Biochemist: This site mixes polar side chains, exposed backbone and charges of both signs, so a binder must replace bound water without burying unmatched charge. The target is a cyanovirin-N domain-containing protein from Mortierella, possibly just one domain, and the binder is a nanobody.

Target: MSGNFSQTSNRITLVDGHILSAHCRKANGEWNESKIDLNDFIGNEDGSFEWNGVNFSQTARDTSLLLGDEAKIVADLQSRDQHLKKSTLNLDERITNVDGRLVFGEF

Starting nanobody: QVQLVESGGALVQPGGSLRLSCAASGFTSSKGIFRWYRQAPGKEREWVAGMIVRSGYKSYEDSVKGRFTISRDDARNTVYLQMNSLKPEDTAVYYCNVYSRRDYWGQGTQVTVSS

Predicted structure:
């Protein structure tokens, strides 16, 4: 099982357009601040966010968080034809709180 | 409406075993962090065991490690605390807690360990 970090985390922010920061709740009830660099596993495929890619922020503009029932990122991504396309990615698909640490992947 | 209902508390002799249950309704137990706390008379509530459902991570307070086990039955939407080798110092009201966006608490179940 993987994902849904936002259900057990607060103070979710995006630093420098690619570093996800959150205060994650631990199994003992304490909180831990954790950061993960989205550039390590998110890329830009022709103007759309892509899991298992890299360095999406290098071709992104106006990257921001959209916080609701799920935590999403939104950005204008440069496509192969040099246009900016608005794209959204649901971070809760692949980012998990592992006892106070943000972890990318499937379990 | 979210509800947590504990059960299984009883009077037991030292060295005995009990299994506490925490039945959840109003949300799925497949998300969030489940924890057991206990409060002895005149003491502050203390954490006993916890489980992060999505990662499978479990942890225990040092004094219960090796004796208590937290577990989950997804089909019954229920979390358990198996308590073995019970000692008089385990006497307390045991509370179930879940954190999913906010904390939810049960009403507690009394465990008494006495000869």
């Amino acid at each position: 099982m993987s994902g849904n970090f936002s259900q057990t985390s607060n103070r979710i922010t995006l630093v420098d357009g690619h570093i996800l920061s959150a205060h994650c709740r631990k199994a003992n009830g304490e909180w831990n601040e954790s950061k993960i660099d989205l550039n390590d596993f998110i890329g830009n495929e022709d103007g759309s966010f892509e899991w298992n890619g890299v360095n999406f922020s290098q071709t992104a503009r106006d990257t921001s968080l959209l916080l609701g029932d799920e935590a999403k990122i939104v950005a204008d991504l440069q496509s192969r034809d040099q246009h900016l396309k608005k794209s959204t990615l649901n971070l809760d698909e692949r980012i998990t709180n592992v006892d106070g640490r943000l972890v990318f992947g499937e379990f | 409406q979210v509800q947590l209902v504990e059960s299984g508390g009883a009077l037991v002799q030292p060295g005995g075993s009990l299994r506490l249950s925490c039945a959840a309704s109003g949300f799925t137990s497949s998300k969030g962090i489940f924890r057991w706390y206990r409060q002895a008379p005149g003491k502050e509530r203390e954490w006993v065991a916890g489980m992060i459902v999505r990662s499978g991570y479990k942890s225990y307070e040092d004094s219960v490690k090796g004796r208590f086990t937290i577990s989950r039955d997804d089909a019954r939407n229920t979390v358990y605390l198996q308590m073995n080798s019970l000692k008089p110092e385990d006497t307390a009201v045991y509370y179930c807690n879940v954190y999913s966006r906010r904390d939810y608490w049960g009403q507690g179940t009394q465990v008494t360990v006495s000869s």

Structural biologist: All structures and outcomes here are computed rather than measured, and real binding may differ. Numbering is sequential along each chain, not by an antibody scheme. Each trial changes the running best and is compared with it.

Biochemist: What does I52→A do in the binder's CDR2?

Structural biologist: Predicted binding is about the same. I52 rests against the target's A27 and D99, whereas alanine makes no lasting contact, so that packing seems dispensable. The starting design remains the running best.

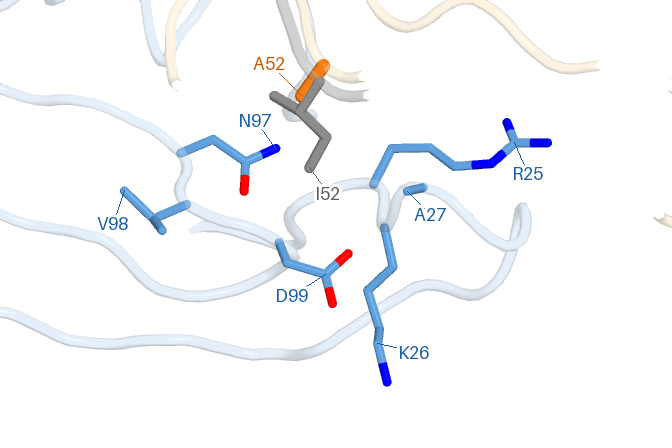
I52→A beside target A27 and D99, with the old side chain gray, the new one orange and target residues blue. Here and below, any dashes link polar atoms that lie close in one sampled model; the discussion ignores those that don't recur across predictions.

Biochemist: And G50→R/Y99→S, in CDR2 and CDR3?

Structural biologist: The pair is predicted to weaken binding greatly, and no reliable pose emerges. G50 only grazes target A27, while the binder's Y99 lies against target T8, R25 and W31. Arginine may crowd the interface and serine may leave a hollow, but the effects cannot be separated.

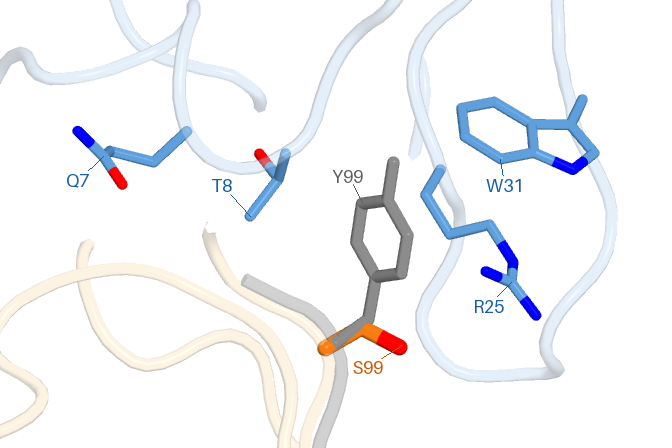
Y99→S, overlaid on the earlier pose, with target T8, R25 and W31.

Biochemist: What about R35→K/R101→Y, in CDR1 and CDR3?

Structural biologist: It underperforms badly in silico, with an uncertain pose. R35 contacts target A27, N28 and G29, close to the like-charged R25. R101 hydrogen-bonds to target Q7 and the backbone of G68 and D69. Lysine keeps the charge at 35 and tyrosine removes it at 101; either could be responsible.

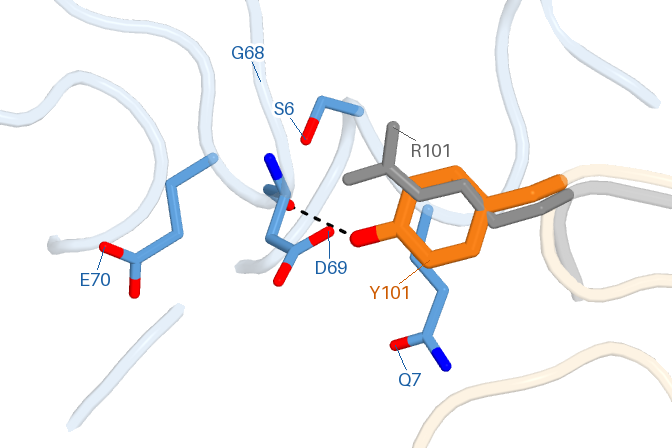
R101→Y with target Q7, G68 and D69.

Biochemist: How does K31→Q/G50→W, in CDR1 and CDR2, fare?

Structural biologist: Predicted binding weakens sharply, and the model cannot place the binder confidently. K31 just brushes target N4, and G50 scarcely meets A27, so little contact is at stake. Tryptophan may simply not fit, although glutamine could contribute.

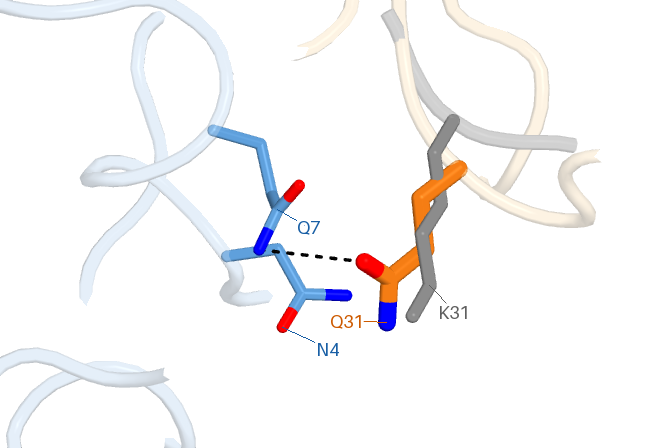
K31→Q with target N4 and Q7.

Biochemist: What does R101→Y do alone?

Structural biologist: It underperforms in silico. Tyrosine lies against target S6 and Q7 and keeps the backbone-to-backbone bond with Q7 and a bond to D69's backbone. Arginine's other bond to Q7 and its bond to G68 disappear, and ring packing apparently cannot compensate. The loss is milder than with R35→K included, suggesting that lysine also cost something.

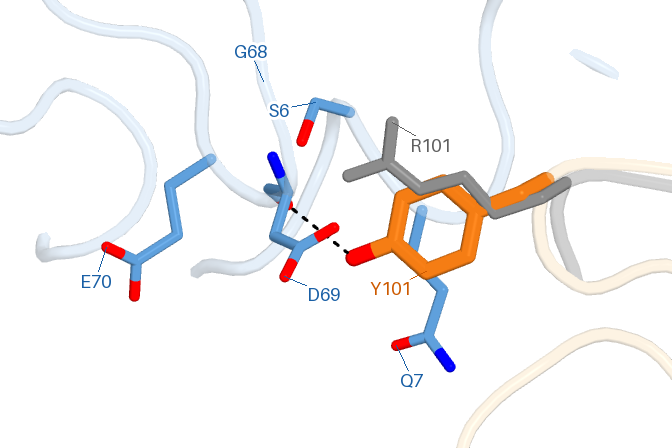
R101→Y with target S6, Q7, G68 and D69.

Biochemist: And I33→V in CDR1?

Structural biologist: It performs about equally in silico. Valine still meets target T8 and R25, and the binder's I52 gains contact with target K26. The smaller branched side chain seems sufficient, but I33 stays.

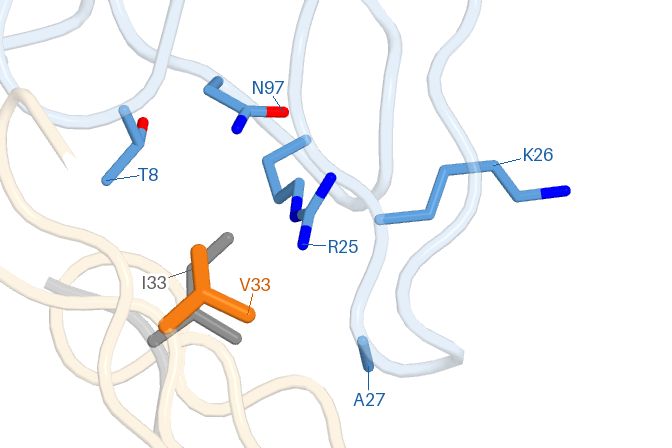
I33→V with target T8, R25 and K26.

Biochemist: What happens with I33→F/Y57→H, in CDR1 and CDR2?

Structural biologist: Together they are predicted to weaken binding severely, leaving no dependable pose. Phenylalanine may be too bulky against target T8 and R25. Histidine may fail to reproduce Y57's packing against target A27 and D99, or its hydrogen bond to D99. Neither change is isolated.

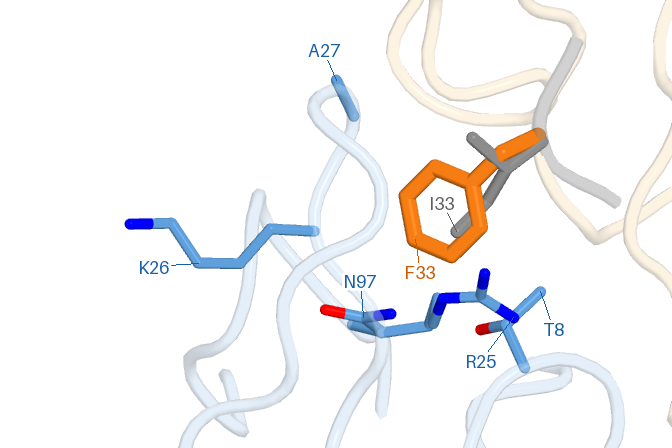
I33→F, overlaid on the earlier pose, with target T8 and R25.

Biochemist: What about S100→R/R101→K in CDR3?

Structural biologist: This outperforms the starting design in silico and becomes the running best. R100 keeps serine's hydrogen bond to target Q7 and adds a salt bridge to D69. K101 trades one of arginine's bonds to Q7 for packing, but keeps the backbone bonds with Q7, G68 and D69. Extra positive charge plausibly suits this acidic loop, though the credit belongs to the pair.

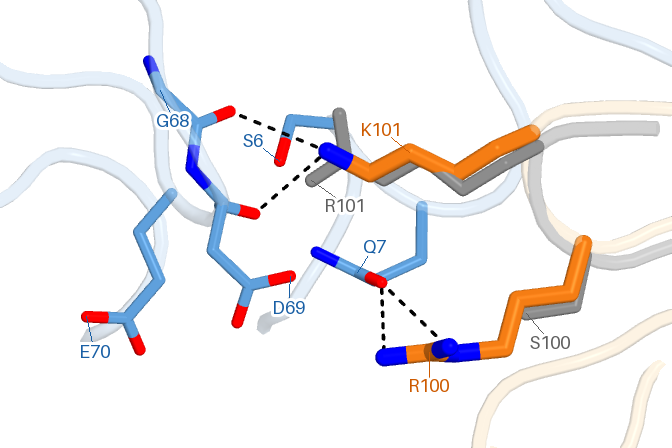
S100→R/R101→K with target Q7, G68, D69 and E70.

Biochemist: And G50→F/Y57→R, both in CDR2?

Structural biologist: Predicted binding weakens greatly, with no trustworthy pose. Arginine might complement target D99, but it replaces the ring that lies there and against A27. Phenylalanine again puts bulk at 50, as in earlier pairs that fared similarly. Crowding is a reasonable inference, although each had a companion change.

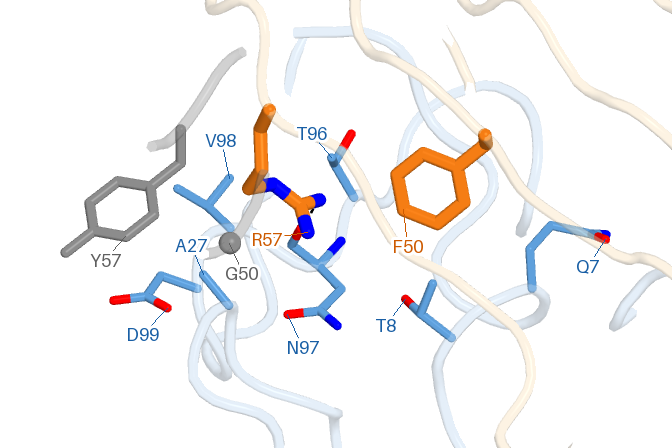
G50→F/Y57→R with target A27, V98 and D99.

Biochemist: How about R54→K/D103→S, in CDR2 and CDR3?

Structural biologist: This variant underperforms heavily in silico, and its placement is unresolved. R54 touches target M1 and hydrogen-bonds to the backbone of S2, while D103 forms a salt bridge with target R25. Serine cannot supply that countercharge, and lysine offers fewer hydrogen-bonding options, so either might matter.

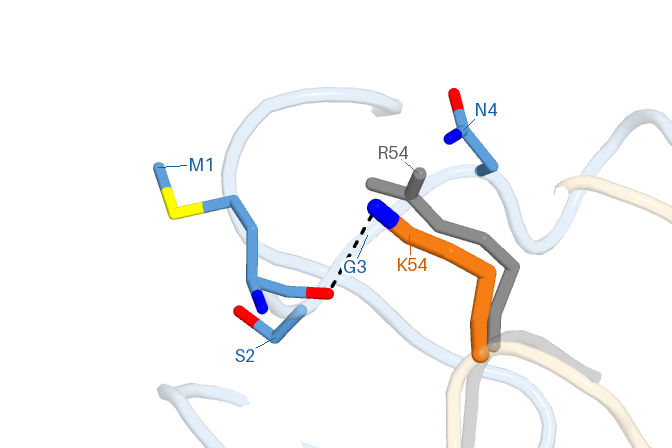
R54→K with target M1, S2, G3 and N4.

Biochemist: What does the binder's Y99→W do in CDR3?

Structural biologist: By itself it is predicted to weaken binding drastically, and no convincing pose remains. Tyrosine fits against target T8, R25 and W31. Since tryptophan is also aromatic, the position appears to need a particular size and shape.

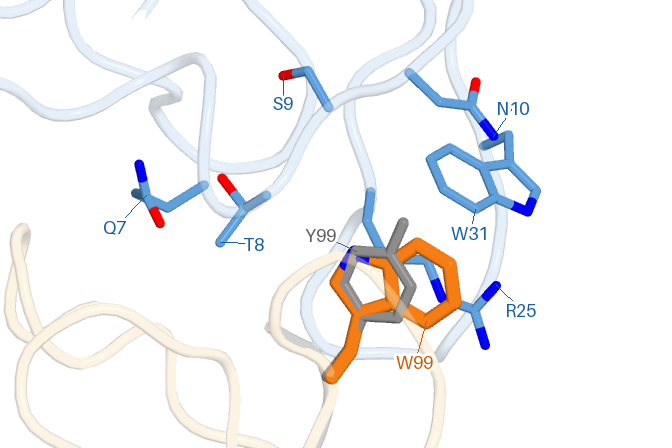
Y99→W with target T8, R25 and W31.

Biochemist: And R35→M in CDR1?

Structural biologist: It is predicted to strengthen binding and joins the running best. Methionine keeps contact with target G29 but gives up A27 and N28, while the binder's R54 gains target F107. The likely benefit is removing a positive charge beside target R25, a repulsion that the earlier lysine would have retained.

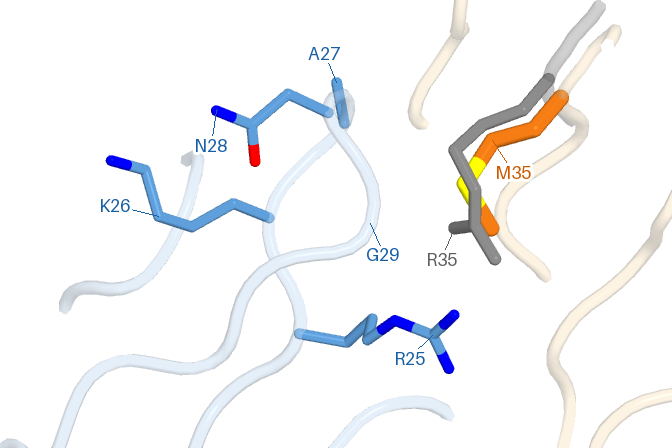
R35→M with target R25, A27, N28 and G29.

Biochemist: What about G32→P, also in CDR1?

Structural biologist: Proline underperforms in silico. Glycine skims target T8, and proline only skims Q7 and T8. Elsewhere, the binder's K31 loses its packing against Q7, R100 its hydrogen bond to Q7, and Y57 its bond to target D99. A stiffer backbone may shift how the loops sit.

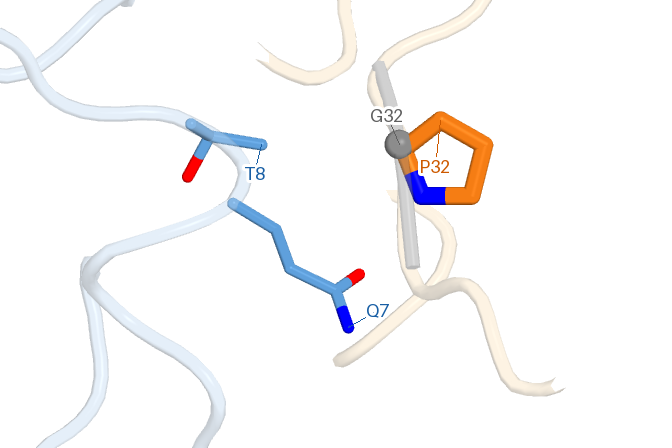
G32→P with target Q7 and T8.

Biochemist: How does M35→L/Y57→L, in CDR1 and CDR2, compare?

Structural biologist: The pair is predicted to weaken binding. L35 adds target A27 to its G29 contact, while L57 still touches D99 but loses A27 and the hydrogen bond. The binder's S59 gains A27 and its N97 bonds to target R25, but Y99 leaves R25. That rearrangement may be costly, though neither leucine can be singled out.

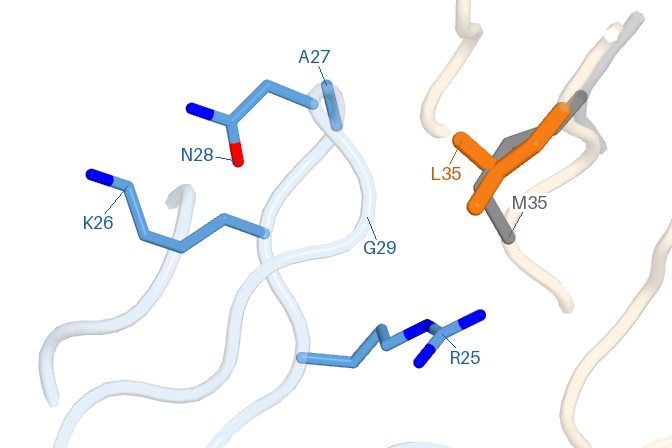
M35→L with target R25, A27 and G29.

Biochemist: And I33→V/K101→S, in CDR1 and CDR3?

Structural biologist: They underperform by a wide margin in silico, without a credible pose. Valine was tolerated earlier against target T8 and R25, so suspicion falls on serine, probably too short for lysine's bonds to the target's G68 and D69 backbone.

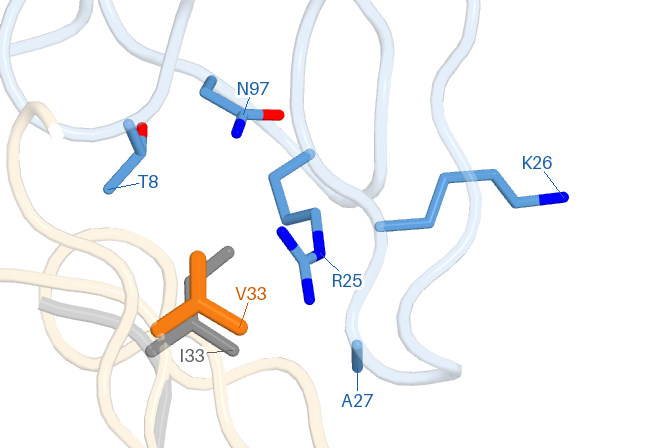
I33→V with target T8 and R25.

Biochemist: What does Y57→W do in CDR2?

Structural biologist: Predicted binding is essentially unchanged. Tryptophan loses target A27 but still lies against D99 and hydrogen-bonds to it, so this position seems to have room for a larger ring. Tyrosine stays.

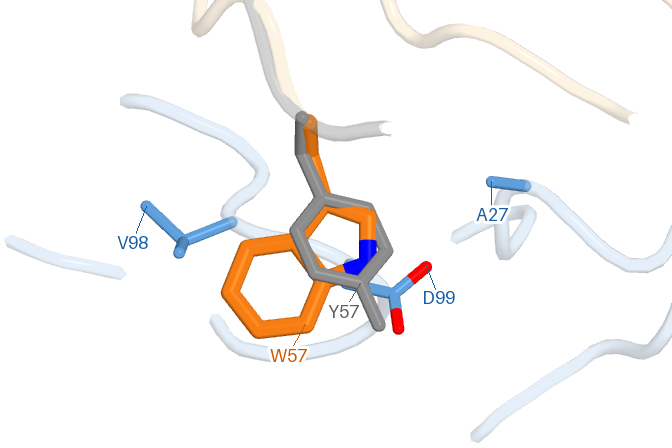
Y57→W with target A27 and D99.

Biochemist: What about Y57→T/R100→H, in CDR2 and CDR3?

Structural biologist: A large weakening of binding is predicted. Threonine hardly reaches target A27 or D99, and histidine touches Q7 without arginine's hydrogen bond. The binder's K101 gains a salt bridge to D69 but loses its bond to G68, and K31 leaves Q7. Both changes plausibly loosen the fit.

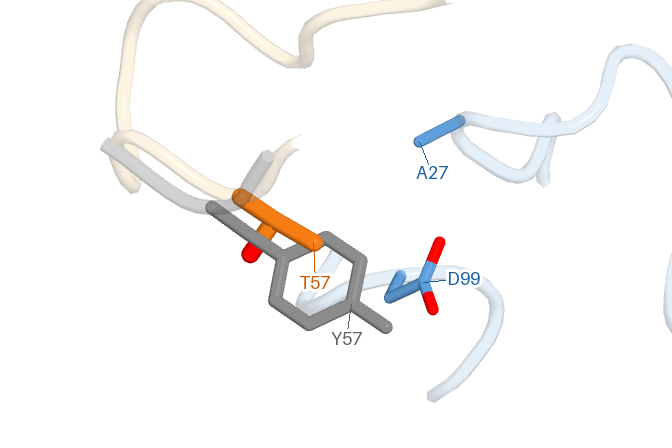
Y57→T with target A27 and D99.

Biochemist: And Y57→I?

Structural biologist: It roughly matches the running best in silico and is not kept. Isoleucine nestles against target V98 and D99, while the binder's S59 picks up A27. Tyrosine's hydrogen bond to D99 therefore looks dispensable when other packing takes its place.

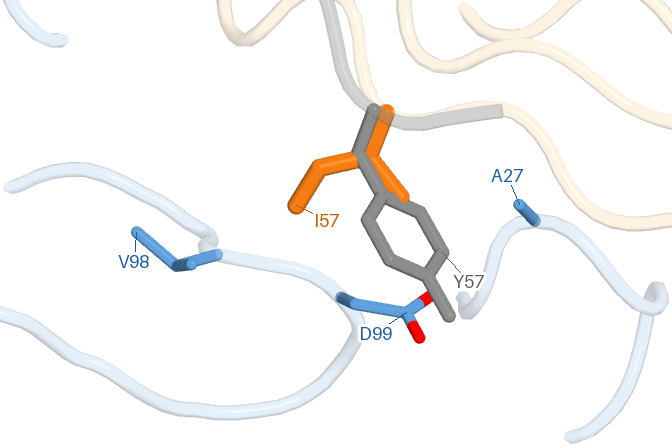
Y57→I with target A27, V98 and D99.

Biochemist: What does K101→S do alone in CDR3?

Structural biologist: It is predicted to weaken binding greatly. The backbone-to-backbone bond with target Q7 survives, but the packing against Q7 and D69 and the bonds to the G68 and D69 backbone vanish. The binder's K31 also loses Q7. This change could account for the earlier result with I33→V/K101→S.

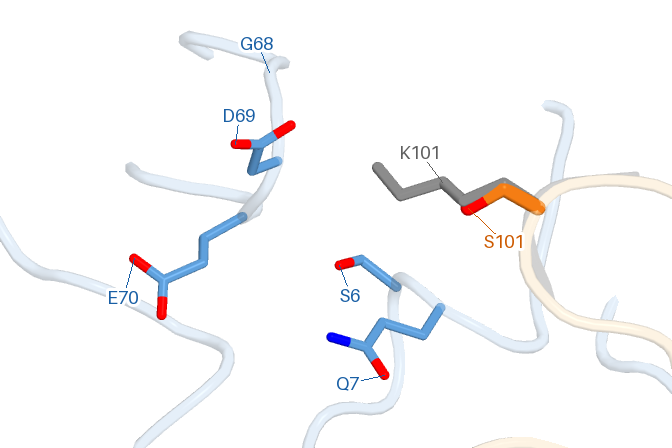
K101→S with target Q7, G68 and D69.

Biochemist: Which design comes out best overall?

Structural biologist: The one carrying R35→M/S100→R/R101→K. It far outperforms the starting design in silico, with moderate confidence in its interface. R100 still bonds to target Q7, but its salt bridge to D69 is absent from this model, so that contact is uncertain.

Final nanobody: QVQLVESGGALVQPGGSLRLSCAASGFTSSKGIFMWYRQAPGKEREWVAGMIVRSGYKSYEDSVKGRFTISRDDARNTVYLQMNSLKPEDTAVYYCNVYRKRDYWGQGTQVTVSS

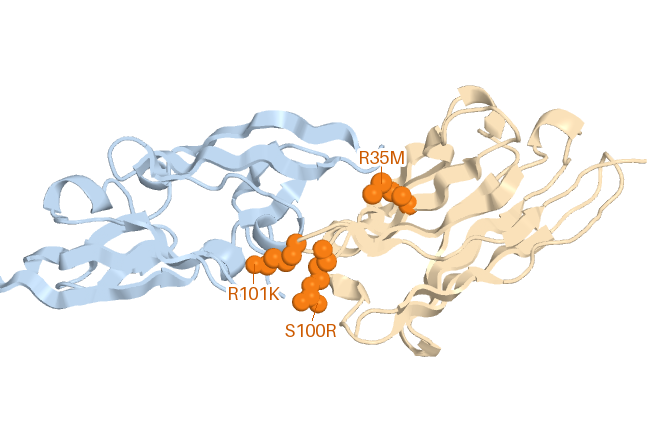
The final complex, with the target pale blue, the binder pale orange and the side chains that differ from the start as orange spheres.

Biochemist: So what does this target want from a binder?

Structural biologist: The predictions favor a CDR3 with tyrosine at 99 against target T8, R25 and W31, and a long, basic side chain at 101 reaching the backbone of G68 and D69. Arginine at 100, beside Q7, is favored together with lysine at 101. Near target R25, they favor neutral methionine at binder position 35 and isoleucine or valine at 33. Position 57 accepts tyrosine, tryptophan or isoleucine against target D99, and 52 tolerates alanine.

The modelled interface also keeps D103 paired with target R25, R54 bonded to S2's backbone and framework W47 bonded to A27's, though no trial isolates their value. The predictions argue against positive charge at 35, proline at 32, tryptophan at 99, and serine or tyrosine at 101. Bulk at 50 also looks unfavorable, but that evidence comes only from paired changes.